# Designing an antibody Fv against an Actinomycetes toxin

The target, the toxin component of an Actinomycetes toxin-antitoxin system: MGFLKSAWKHGFTREDIDHALNNPVTVHYFDGYVIVVGPSRSGHLIEVGVNDDDFVFHAMSAREKFLRRN

The starting antibody Fv: VH: EVQLLESGGGLVQPGGSLRLSCAASGFSVEDGSISWVRQAPGKGLEWVSSIRNVIRMTYYADSVKGRFTISRDNSKNTLYLQMNSLRAEDTAVYYCARPYGRPPDGRHSRHVWGQGTTVTVSS VL: QAVLTQPASLSASPGASASLTCTLRSGINVGSYRIYWYQQKPGSPPQYLLRYKSDSDKQQGSGVPSRFSGSKDASANAGILLISGLQSEDEADYYCMIKHGGGLVFGGGTKLTVL

Modelled complex:
Amino acid sequence: MGFLKSAWKHGFTREDIDHALNNPVTVHYFDGYVIVVGPSRSGHLIEVGVNDDDFVFHAMSAREKFLRRN
Amino acid sequence: EVQLLESGGGLVQPGGSLRLSCAASGFSVEDGSISWVRQAPGKGLEWVSSIRNVIRMTYYADSVKGRFTISRDNSKNTLYLQMNSLRAEDTAVYYCARPYGRPPDGRHSRHVWGQGTTVTVSS
Amino acid sequence: QAVLTQPASLSASPGASASLTCTLRSGINVGSYRIYWYQQKPGSPPQYLLRYKSDSDKQQGSGVPSRFSGSKDASANAGILLISGLQSEDEADYYCMIKHGGGLVFGGGTKLTVL
Repeated sequence: MGFLKSAWKHGFTREDIDHALNNPVTVHYFDGYVIVVGPSRSGHLIEVGVNDDDFVFHAMSAREKFLRRN
Repeated sequence: EVQLLESGGGLVQPGGSLRLSCAASGFSVEDGSISWVRQAPGKGLEWVSSIRNVIRMTYYADSVKGRFTISRDNSKNTLYLQMNSLRAEDTAVYYCARPYGRPPDGRHSRHVWGQGTTVTVSS
Repeated sequence: QAVLTQPASLSASPGASASLTCTLRSGINVGSYRIYWYQQKPGSPPQYLLRYKSDSDKQQGSGVPSRFSGSKDASANAGILLISGLQSEDEADYYCMIKHGGGLVFGGGTKLTVL
């Protein structure tokens, strides 16, 4: 699993991102990427962006718009 | 060398079942995304199912939802397609493939297609 | 309407260029998509040629000659595979593909004949 520089911008660790991806709550589909909402290791919901090459490019505290199921 | 090798095709009656296997070598089936793509005789390519390992999701074409199940066995480095309730229109060569994905360093995420395995659904 | 439309056939002479189009349906924009291209010869599985999103986001397949290239025509909402310096070995079926809606979508394929 690859990571782009932008994945680290908001300070989430690889381990927290892996935990969220292993325990997805919802997935949101966009052109060229997906946003996966899942818990960090502490249970805090984070949103993780994964592009078409399966690189993580984004991780931050989950925004309200991504907390609803599609 | 990176390879995918399909097996398990054959002749089956409508309503029957088959399980296709896809043995990977030179890379892990846990790596990236792996897909089943089929091609009916004289026809084009049709996506059937994918497993995206990074986001841990499985996907199916509408034509096979509820009848086909994609899965993997990491200990055998093998991908499976369980096909139930088979219909005549499922007759095709079934390819296992990594049709997309950025190769890290270009070594173990290569775009590769297997040779295919033939499924014939006929009375 | 099909998500991707390709002409069924195209003919071109040895040494000439062939421009194979892959048109996206209305409602989706070619600028947002990475277009994947595959070649298939009779009796063989498809082979990856290249992908193209932009000049800064493209990739040539391993061993694929530089005379194969990708581009887009935004006004036509289409991806383009250009094959220059056509050789008899380029006679094959060509498929485009995009990732769409969580799955993969292939065009219907173009049979290229080199006459």

The site combines a hydrophobic patch (target Val27, Tyr29, Val36 and Val50) with an acidic stretch (target Asp52, Asp53 and Asp54) next to Phe55. Target Met1, Asn22 and Asp31 also take part.

Antibody residues are marked heavy or light, and numbering is sequential along each chain. All structures here are predicted, and every outcome comes from scoring their interfaces rather than from measurement. Each mutant is built on, and compared with, the best so far, called the working design.

## 1. What does heavy Arg102Ser do?

In CDR-H3, heavy Arg102 rests against target Asp53 and Phe55, and its backbone hydrogen-bonds to Asp53. Predicted affinity increases, and this mutant becomes the working design.

The serine makes no lasting contact, but heavy Pro104 now meets target Phe55, while heavy Ser33 and light Tyr36 hydrogen-bond to target Asp54 and Asp53, respectively. Light Arg34 and Lys99 lose salt bridges to target Asp52. Removing the bulky arginine may let its neighbours settle more favorably.

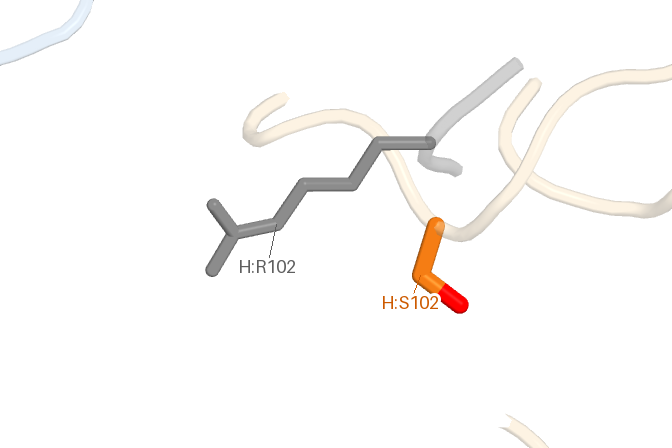
Heavy Arg102Ser, with the old binder overlaid on the new pose, the old side chain gray and the new orange; target residues, blue in close-ups, are too distant to appear. These views use one predicted model apiece and draw its polar contacts as dashes; the text goes by what most predictions agree on, which may be fewer bonds.

## 2. How does heavy Pro104Ser fare?

Heavy Pro104 lies against target Phe55. The mutant ranks worse. Serine loses that contact, and the heavy Ser33 hydrogen bond to target Asp54 disappears. In this setting, proline's nonpolar ring probably suits the aromatic surface better.

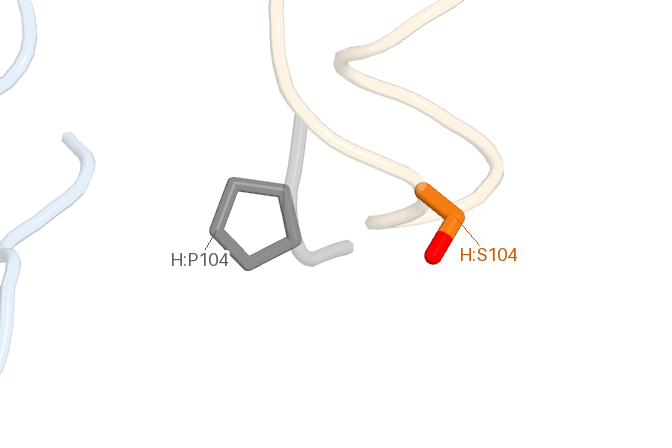
Heavy Pro104Ser, with the old binder overlaid on the new pose and no target residue near enough to draw.

## 3. What follows from heavy Pro104Val?

The same proline beside target Phe55 now becomes a branched, nonpolar residue. The modelled interface deteriorates. Valine still touches Phe55, joined by heavy Ser102, but heavy Ser33 loses its bond to target Asp54. Nonpolar contact alone seems insufficient, so proline may also help shape the loop.

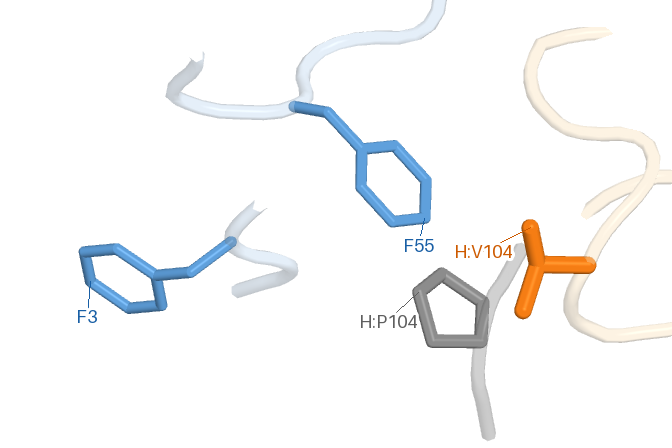
Heavy Pro104Val with target Phe3 and Phe55.

## 4. What happens with heavy Arg107Gly?

Heavy Arg107, in CDR-H3, has no persistent target contact. This mutant scores below the working design. Glycine has none either, yet the heavy Ser33 bond to target Asp54 is lost, perhaps an indirect effect of a looser loop.

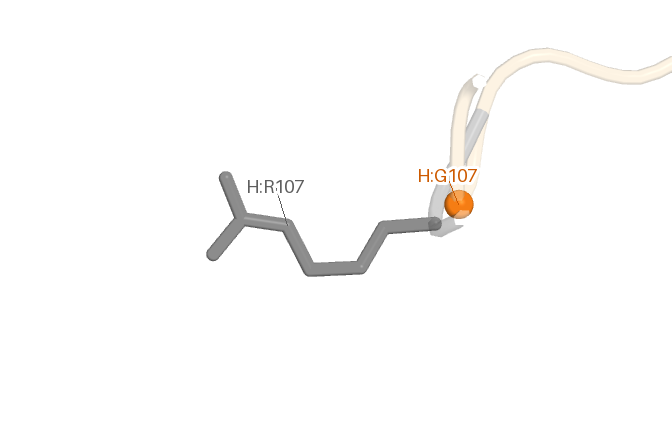
Heavy Arg107Gly, with no target residue near enough to draw.

## 5. How does heavy Asp31Tyr + light Arg51Lys compare?

Heavy Asp31 makes no steady contact, while light Arg51, in the framework, forms a salt bridge with target Asp53. Predicted affinity decreases.

Lysine keeps the bridge, and tyrosine finds no partner. Light Arg34 switches its salt bridge from target Asp53 to Asp52, and heavy Arg52 loses its hydrogen bond to the target Asn51 backbone. Neither replacement can be blamed individually.

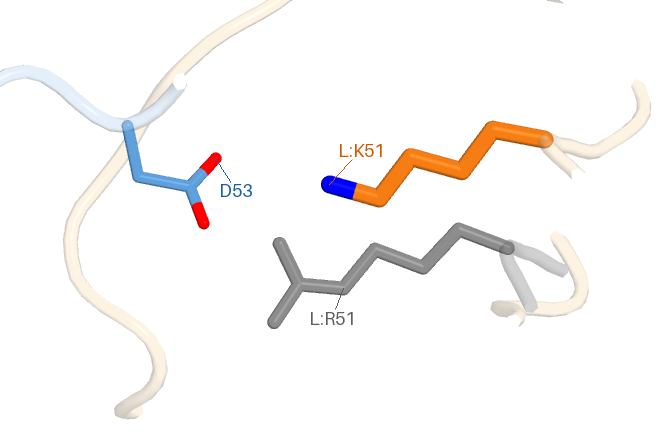
Light Arg51Lys with target Asp53.

## 6. What does heavy Arg56Val change?

Heavy Arg56, in CDR-H2, lies against target Asn22 and hydrogen-bonds to it. The mutant ranks far worse. No reliable binding pose emerges, so new contacts cannot be read. Valine's side chain cannot hydrogen-bond and is probably too short to reach this helical residue.

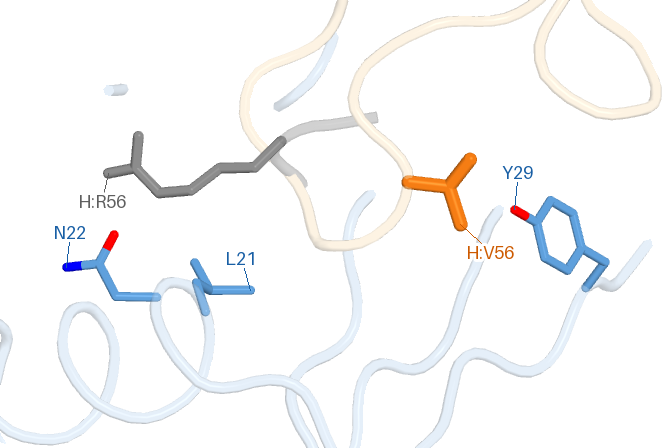
Heavy Arg56Val overlaid on the earlier pose, with target Leu21, Asn22 and Tyr29.

## 7. Where does heavy Tyr59Leu rank?

Heavy Tyr59 engages target Tyr29 through both packing and a hydrogen bond. Predicted affinity decreases sharply. Leucine holds no steady contact, and hydrogen bonds from heavy Ser33 to target Asp54 and light Tyr36 to target Asp53 vanish. An aliphatic side chain apparently cannot stand in for the ring and its hydroxyl.

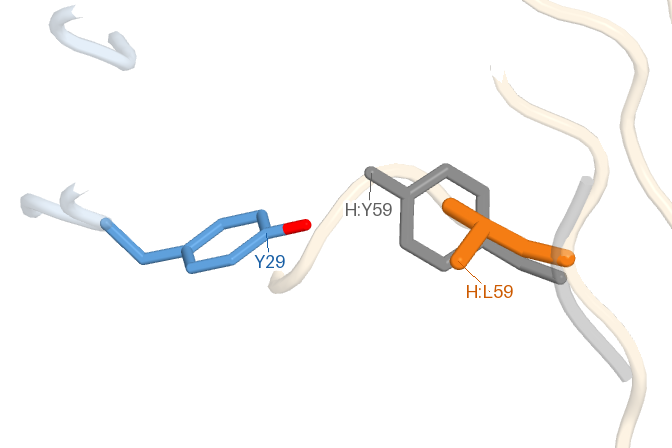
Heavy Tyr59Leu with target Tyr29.

## 8. What comes of heavy Ile55Val + heavy Pro104Ser?

Heavy Ile55 nestles among target Val34, Val36 and Val50, and heavy Pro104 meets target Phe55. The pair scores far below the working design, without a dependable pose. Since Pro104Ser alone costs less, shortening the isoleucine probably adds harm by underfilling the hydrophobic patch.

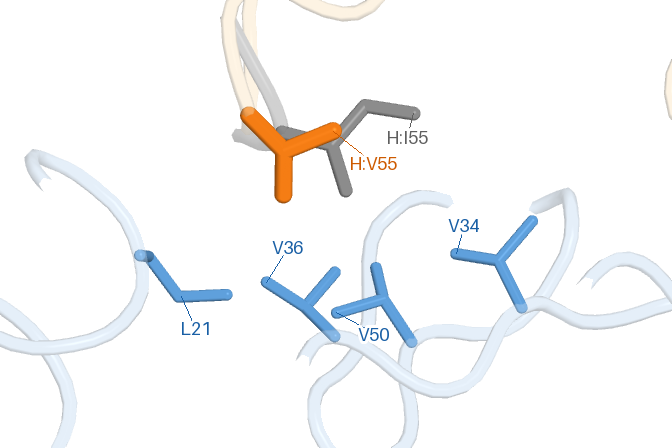
Heavy Ile55Val with target Leu21, Val34, Val36 and Val50.

## 9. How does heavy Arg52Tyr + light Arg34Tyr fare?

Heavy Arg52 hydrogen-bonds to the target Asn51 backbone and forms a salt bridge with Asp54. Light Arg34 lies against target Asp53 and pairs with its charge. The mutant ranks far worse, and its placement is uncertain. Losing positive charge or adding rigid rings beside the acidic stretch could be responsible, but this pair cannot separate the two positions.

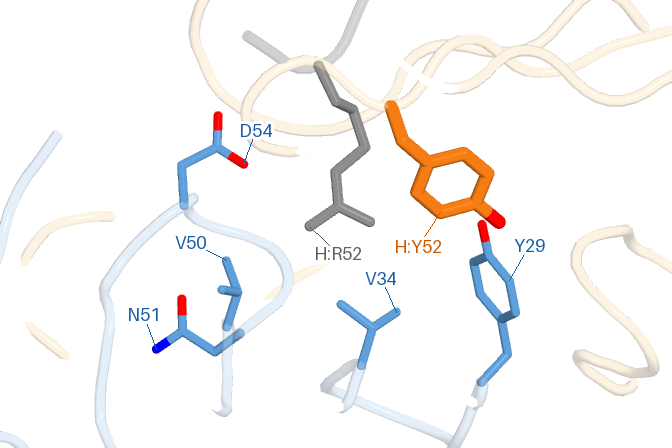
Heavy Arg52Tyr with target Tyr29, Val34, Val50, Asn51 and Asp54.

## 10. What does heavy Gly101His do?

The backbone of heavy Gly101 hydrogen-bonds to target Asp53. The modelled interface deteriorates markedly.

Histidine only grazes Asp53, and the backbone bond passes to heavy Ser102. Light Lys99 gains a salt bridge to target Asp52, but heavy Ser33 loses its bond to target Asp54, and target Asp31 loses packing from light Ser32 and a hydrogen bond from light Tyr33. Glycine's lack of a side chain likely permits a close backbone approach.

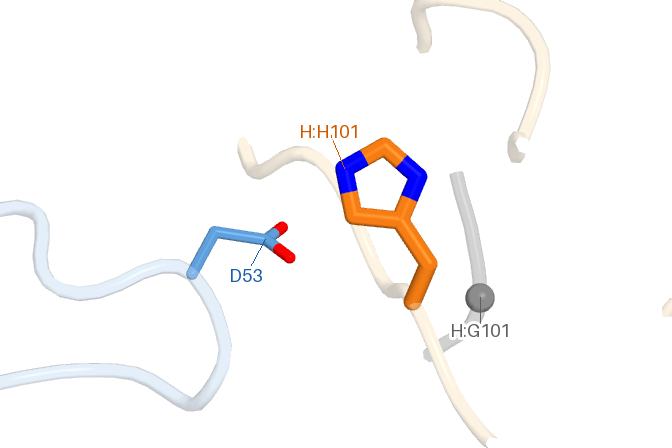
Heavy Gly101His with target Asp53, the old binder overlaid on the new pose.

## 11. What happens with heavy Arg52Tyr alone?

Here only the arginine that engages target Asn51 and Asp54 changes. Predicted affinity decreases.

Tyrosine scarcely reaches Asp54, and light Tyr36 loses its bond to target Asp53. New contacts from heavy Arg56 to target Asp18 and Leu21 apparently do not compensate. The ring may fit poorly here, and the steeper fall in mutant 9 suggests that light Arg34Tyr adds a cost there.

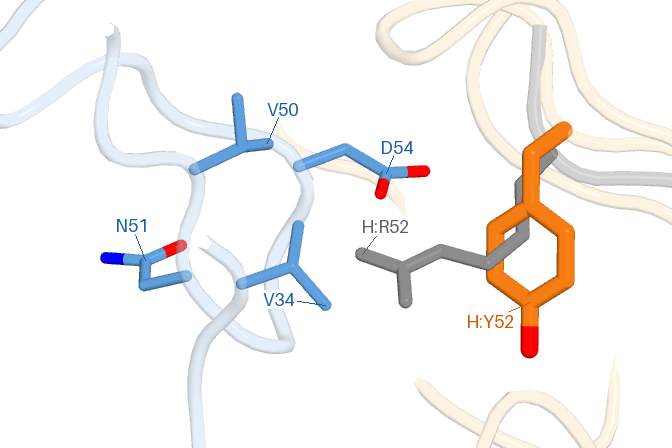
Heavy Arg52Tyr with target Val34, Val50, Asn51 and Asp54.

## 12. Where does heavy Arg52Pro + light Ser32Asp rank?

Heavy Arg52 bonds to target Asn51 and Asp54, while light Ser32 sits against target Asp31. This mutant scores far below the working design and yields no trustworthy pose. Proline may distort CDR-H2, and the new aspartate may repel target Asp31, though neither is tested alone.

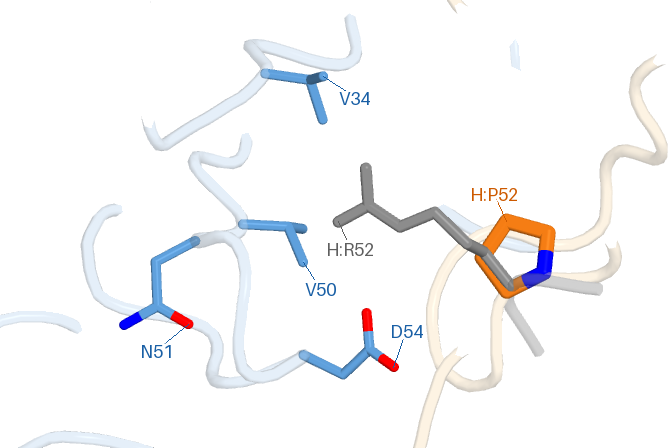
Heavy Arg52Pro with target Val34, Val50, Asn51 and Asp54.

## 13. What follows from heavy Ile34Met + heavy Pro103Leu?

Heavy Ile34 has no stable target contact, and heavy Pro103 just brushes target Phe55. The combination ranks worse. Neither new residue engages the target steadily. Light Lys99 gains a salt bridge to target Asp52, while light Arg34 and Tyr36 lose their polar links to target Asp53. An indirect change in loop shape is plausible.

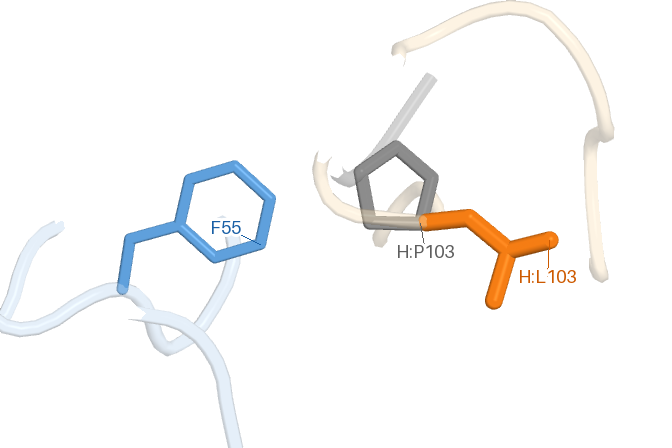
Heavy Pro103Leu with target Phe55.

## 14. How does heavy Val54Leu + light Tyr33Leu compare?

Heavy Val54 fits against target Met1, Val50 and Asp54, while light Tyr33 touches and hydrogen-bonds to target Asp31. Predicted affinity decreases steeply, and the complex cannot be modelled with confidence. Leucine may crowd the heavy position, and it lacks the hydroxyl at the light one. Either change could dominate.

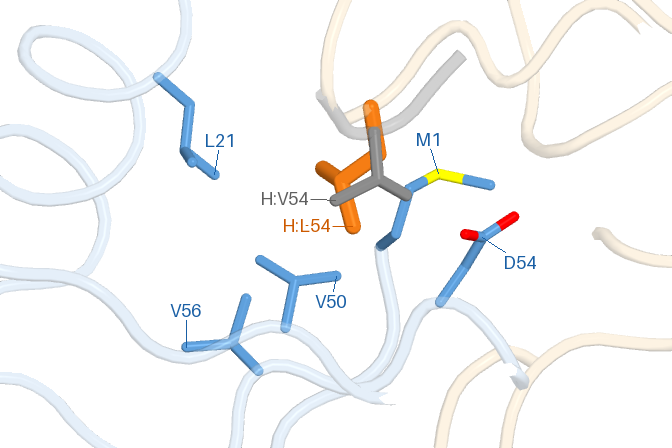
Heavy Val54Leu with target Met1, Leu21, Val50, Asp54 and Val56.

## 15. What does heavy Tyr59Pro + light His100Gln change?

Heavy Tyr59 partners target Tyr29, whereas light His100 has no lasting contact. The modelled interface deteriorates. Neither new residue holds the target, heavy Ser33 loses a backbone hydrogen bond to target Asp54, and light Tyr36 loses its bond to target Asp53. The resemblance to mutant 7 points to the missing tyrosine, although glutamine's share is unknown.

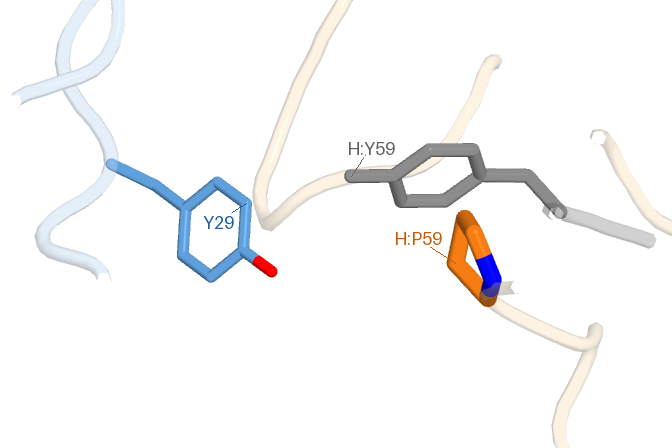
Heavy Tyr59Pro with target Tyr29.

## 16. What comes of heavy Asp31Leu + heavy Val54Lys?

Heavy Asp31 lacks a steady partner, while heavy Val54 contacts target Met1, Val50 and Asp54. The mutant ranks far worse, with no convincing pose. A long, charged lysine may be ill suited to this partly nonpolar spot, but the leucine could also contribute.

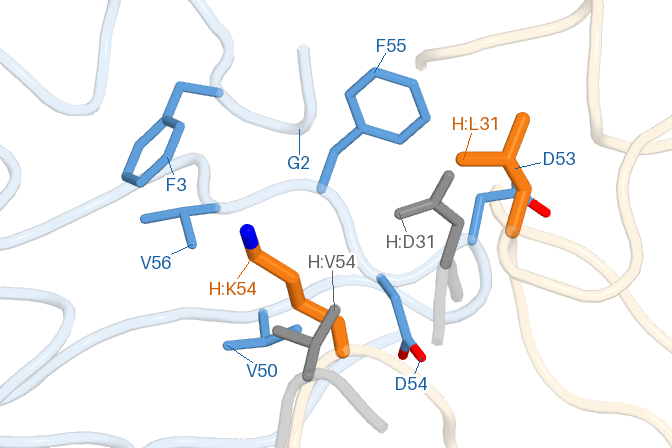
Heavy Asp31Leu + heavy Val54Lys with target Gly2, Phe3, Val50 and Asp53 through Val56.

## 17. How does light Lys99Arg fare?

In CDR-L3, light Lys99 lies against target Asp52, hydrogen-bonds to its backbone and forms a salt bridge with target Asp53. The replacement scores below the working design.

Arginine stays against Asp52 and makes its salt bridge there instead. Heavy Ser33 loses its bond to target Asp54, and light Ser32 and Tyr33 lose interactions with target Asp31. With charge unchanged, the larger end group probably shifts the fit.

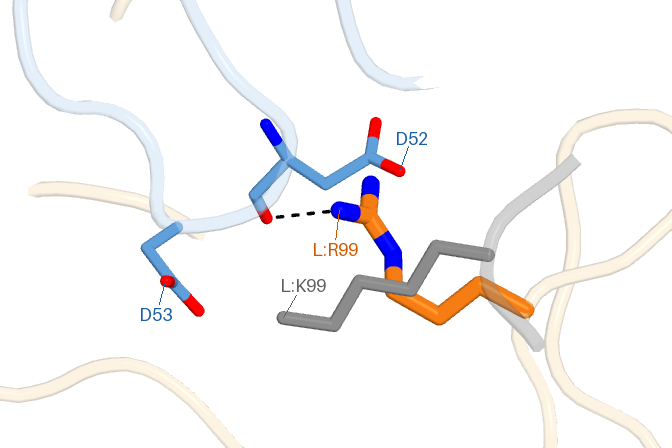
Light Lys99Arg with target Asp52 and Asp53.

## 18. What happens with heavy Arg52Asp + heavy Pro104Ser?

Heavy Arg52 bonds to target Asn51 and Asp54, and heavy Pro104 rests on target Phe55. Predicted affinity increases greatly, and both replacements enter the working design.

The aspartate sits near the like-charged target Asp54, and the serine only skims target Met1. New packing joins heavy Tyr100 to target Asp54, heavy Ser102 to target Phe55, and light Tyr33 to target Gly32. Heavy Ser33 loses its backbone bond to target Asp54, while heavy Ile55 and Arg56 lose packing against target Val34 and Asn22, respectively.

Because Pro104Ser alone ranks worse, the gain appears to need Arg52Asp, possibly in cooperation with the serine. The aspartate's own contacts do not explain it. A short polar side chain may let the wider interface resettle.

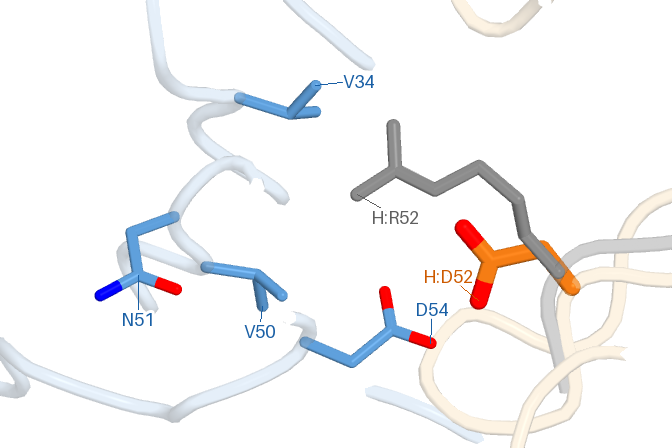
Heavy Arg52Asp with target Val34, Val50, Asn51 and Asp54.

## What this target wants from a binder

The best design overall is mutant 18, which carries heavy Arg52Asp + Arg102Ser + Pro104Ser. It ranks far better than the start, and its interface is predicted with confidence.

Its sequence: VH: EVQLLESGGGLVQPGGSLRLSCAASGFSVEDGSISWVRQAPGKGLEWVSSIDNVIRMTYYADSVKGRFTISRDNSKNTLYLQMNSLRAEDTAVYYCARPYGSPSDGRHSRHVWGQGTTVTVSS VL: QAVLTQPASLSASPGASASLTCTLRSGINVGSYRIYWYQQKPGSPPQYLLRYKSDSDKQQGSGVPSRFSGSKDASANAGILLISGLQSEDEADYYCMIKHGGGLVFGGGTKLTVL

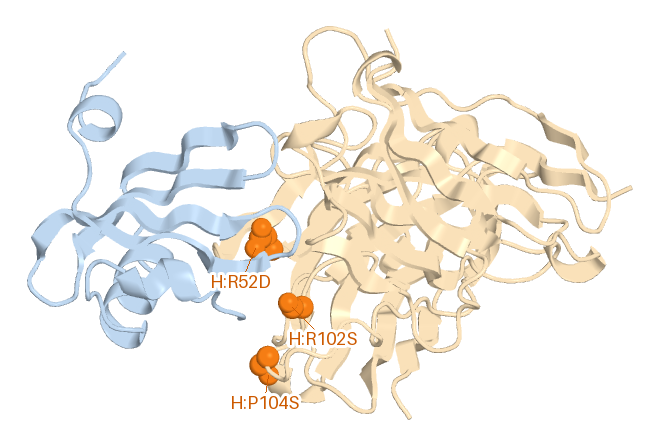
The final complex, with the target pale blue, the binder pale orange and side chains that differ from the start as orange spheres.

On the hydrophobic patch, the predictions favor closely fitting nonpolar side chains: heavy Val54 against target Met1 and Val50, heavy Ile55 against target Val36 and Val50, and heavy Met57, never varied, against target Val27. Single replacements support keeping a hydrogen-bonding aromatic at heavy 59 for target Tyr29 and a long polar side chain at heavy 56 for target Asn22.

Along the acidic stretch, they favor positive charge from light Arg34, Arg51 and Lys99, with hydrogen bonds from light Tyr36 and heavy Ser33. Small residues at heavy 101 and 102 suit the backbone's approach to target Asp53, while light Ser32 and Tyr33 cover target Asp31. Not every acid needs an opposing arginine: the best model has aspartate at heavy 52, together with serine at heavy 104.

The predictions argue against bulk at heavy 101, tyrosine at heavy 52, glycine at heavy 107, arginine at light 99, and serine or valine at heavy 104 while heavy Arg52 remains. Paired replacements also caution against enlarging heavy Val54 or shortening heavy Ile55.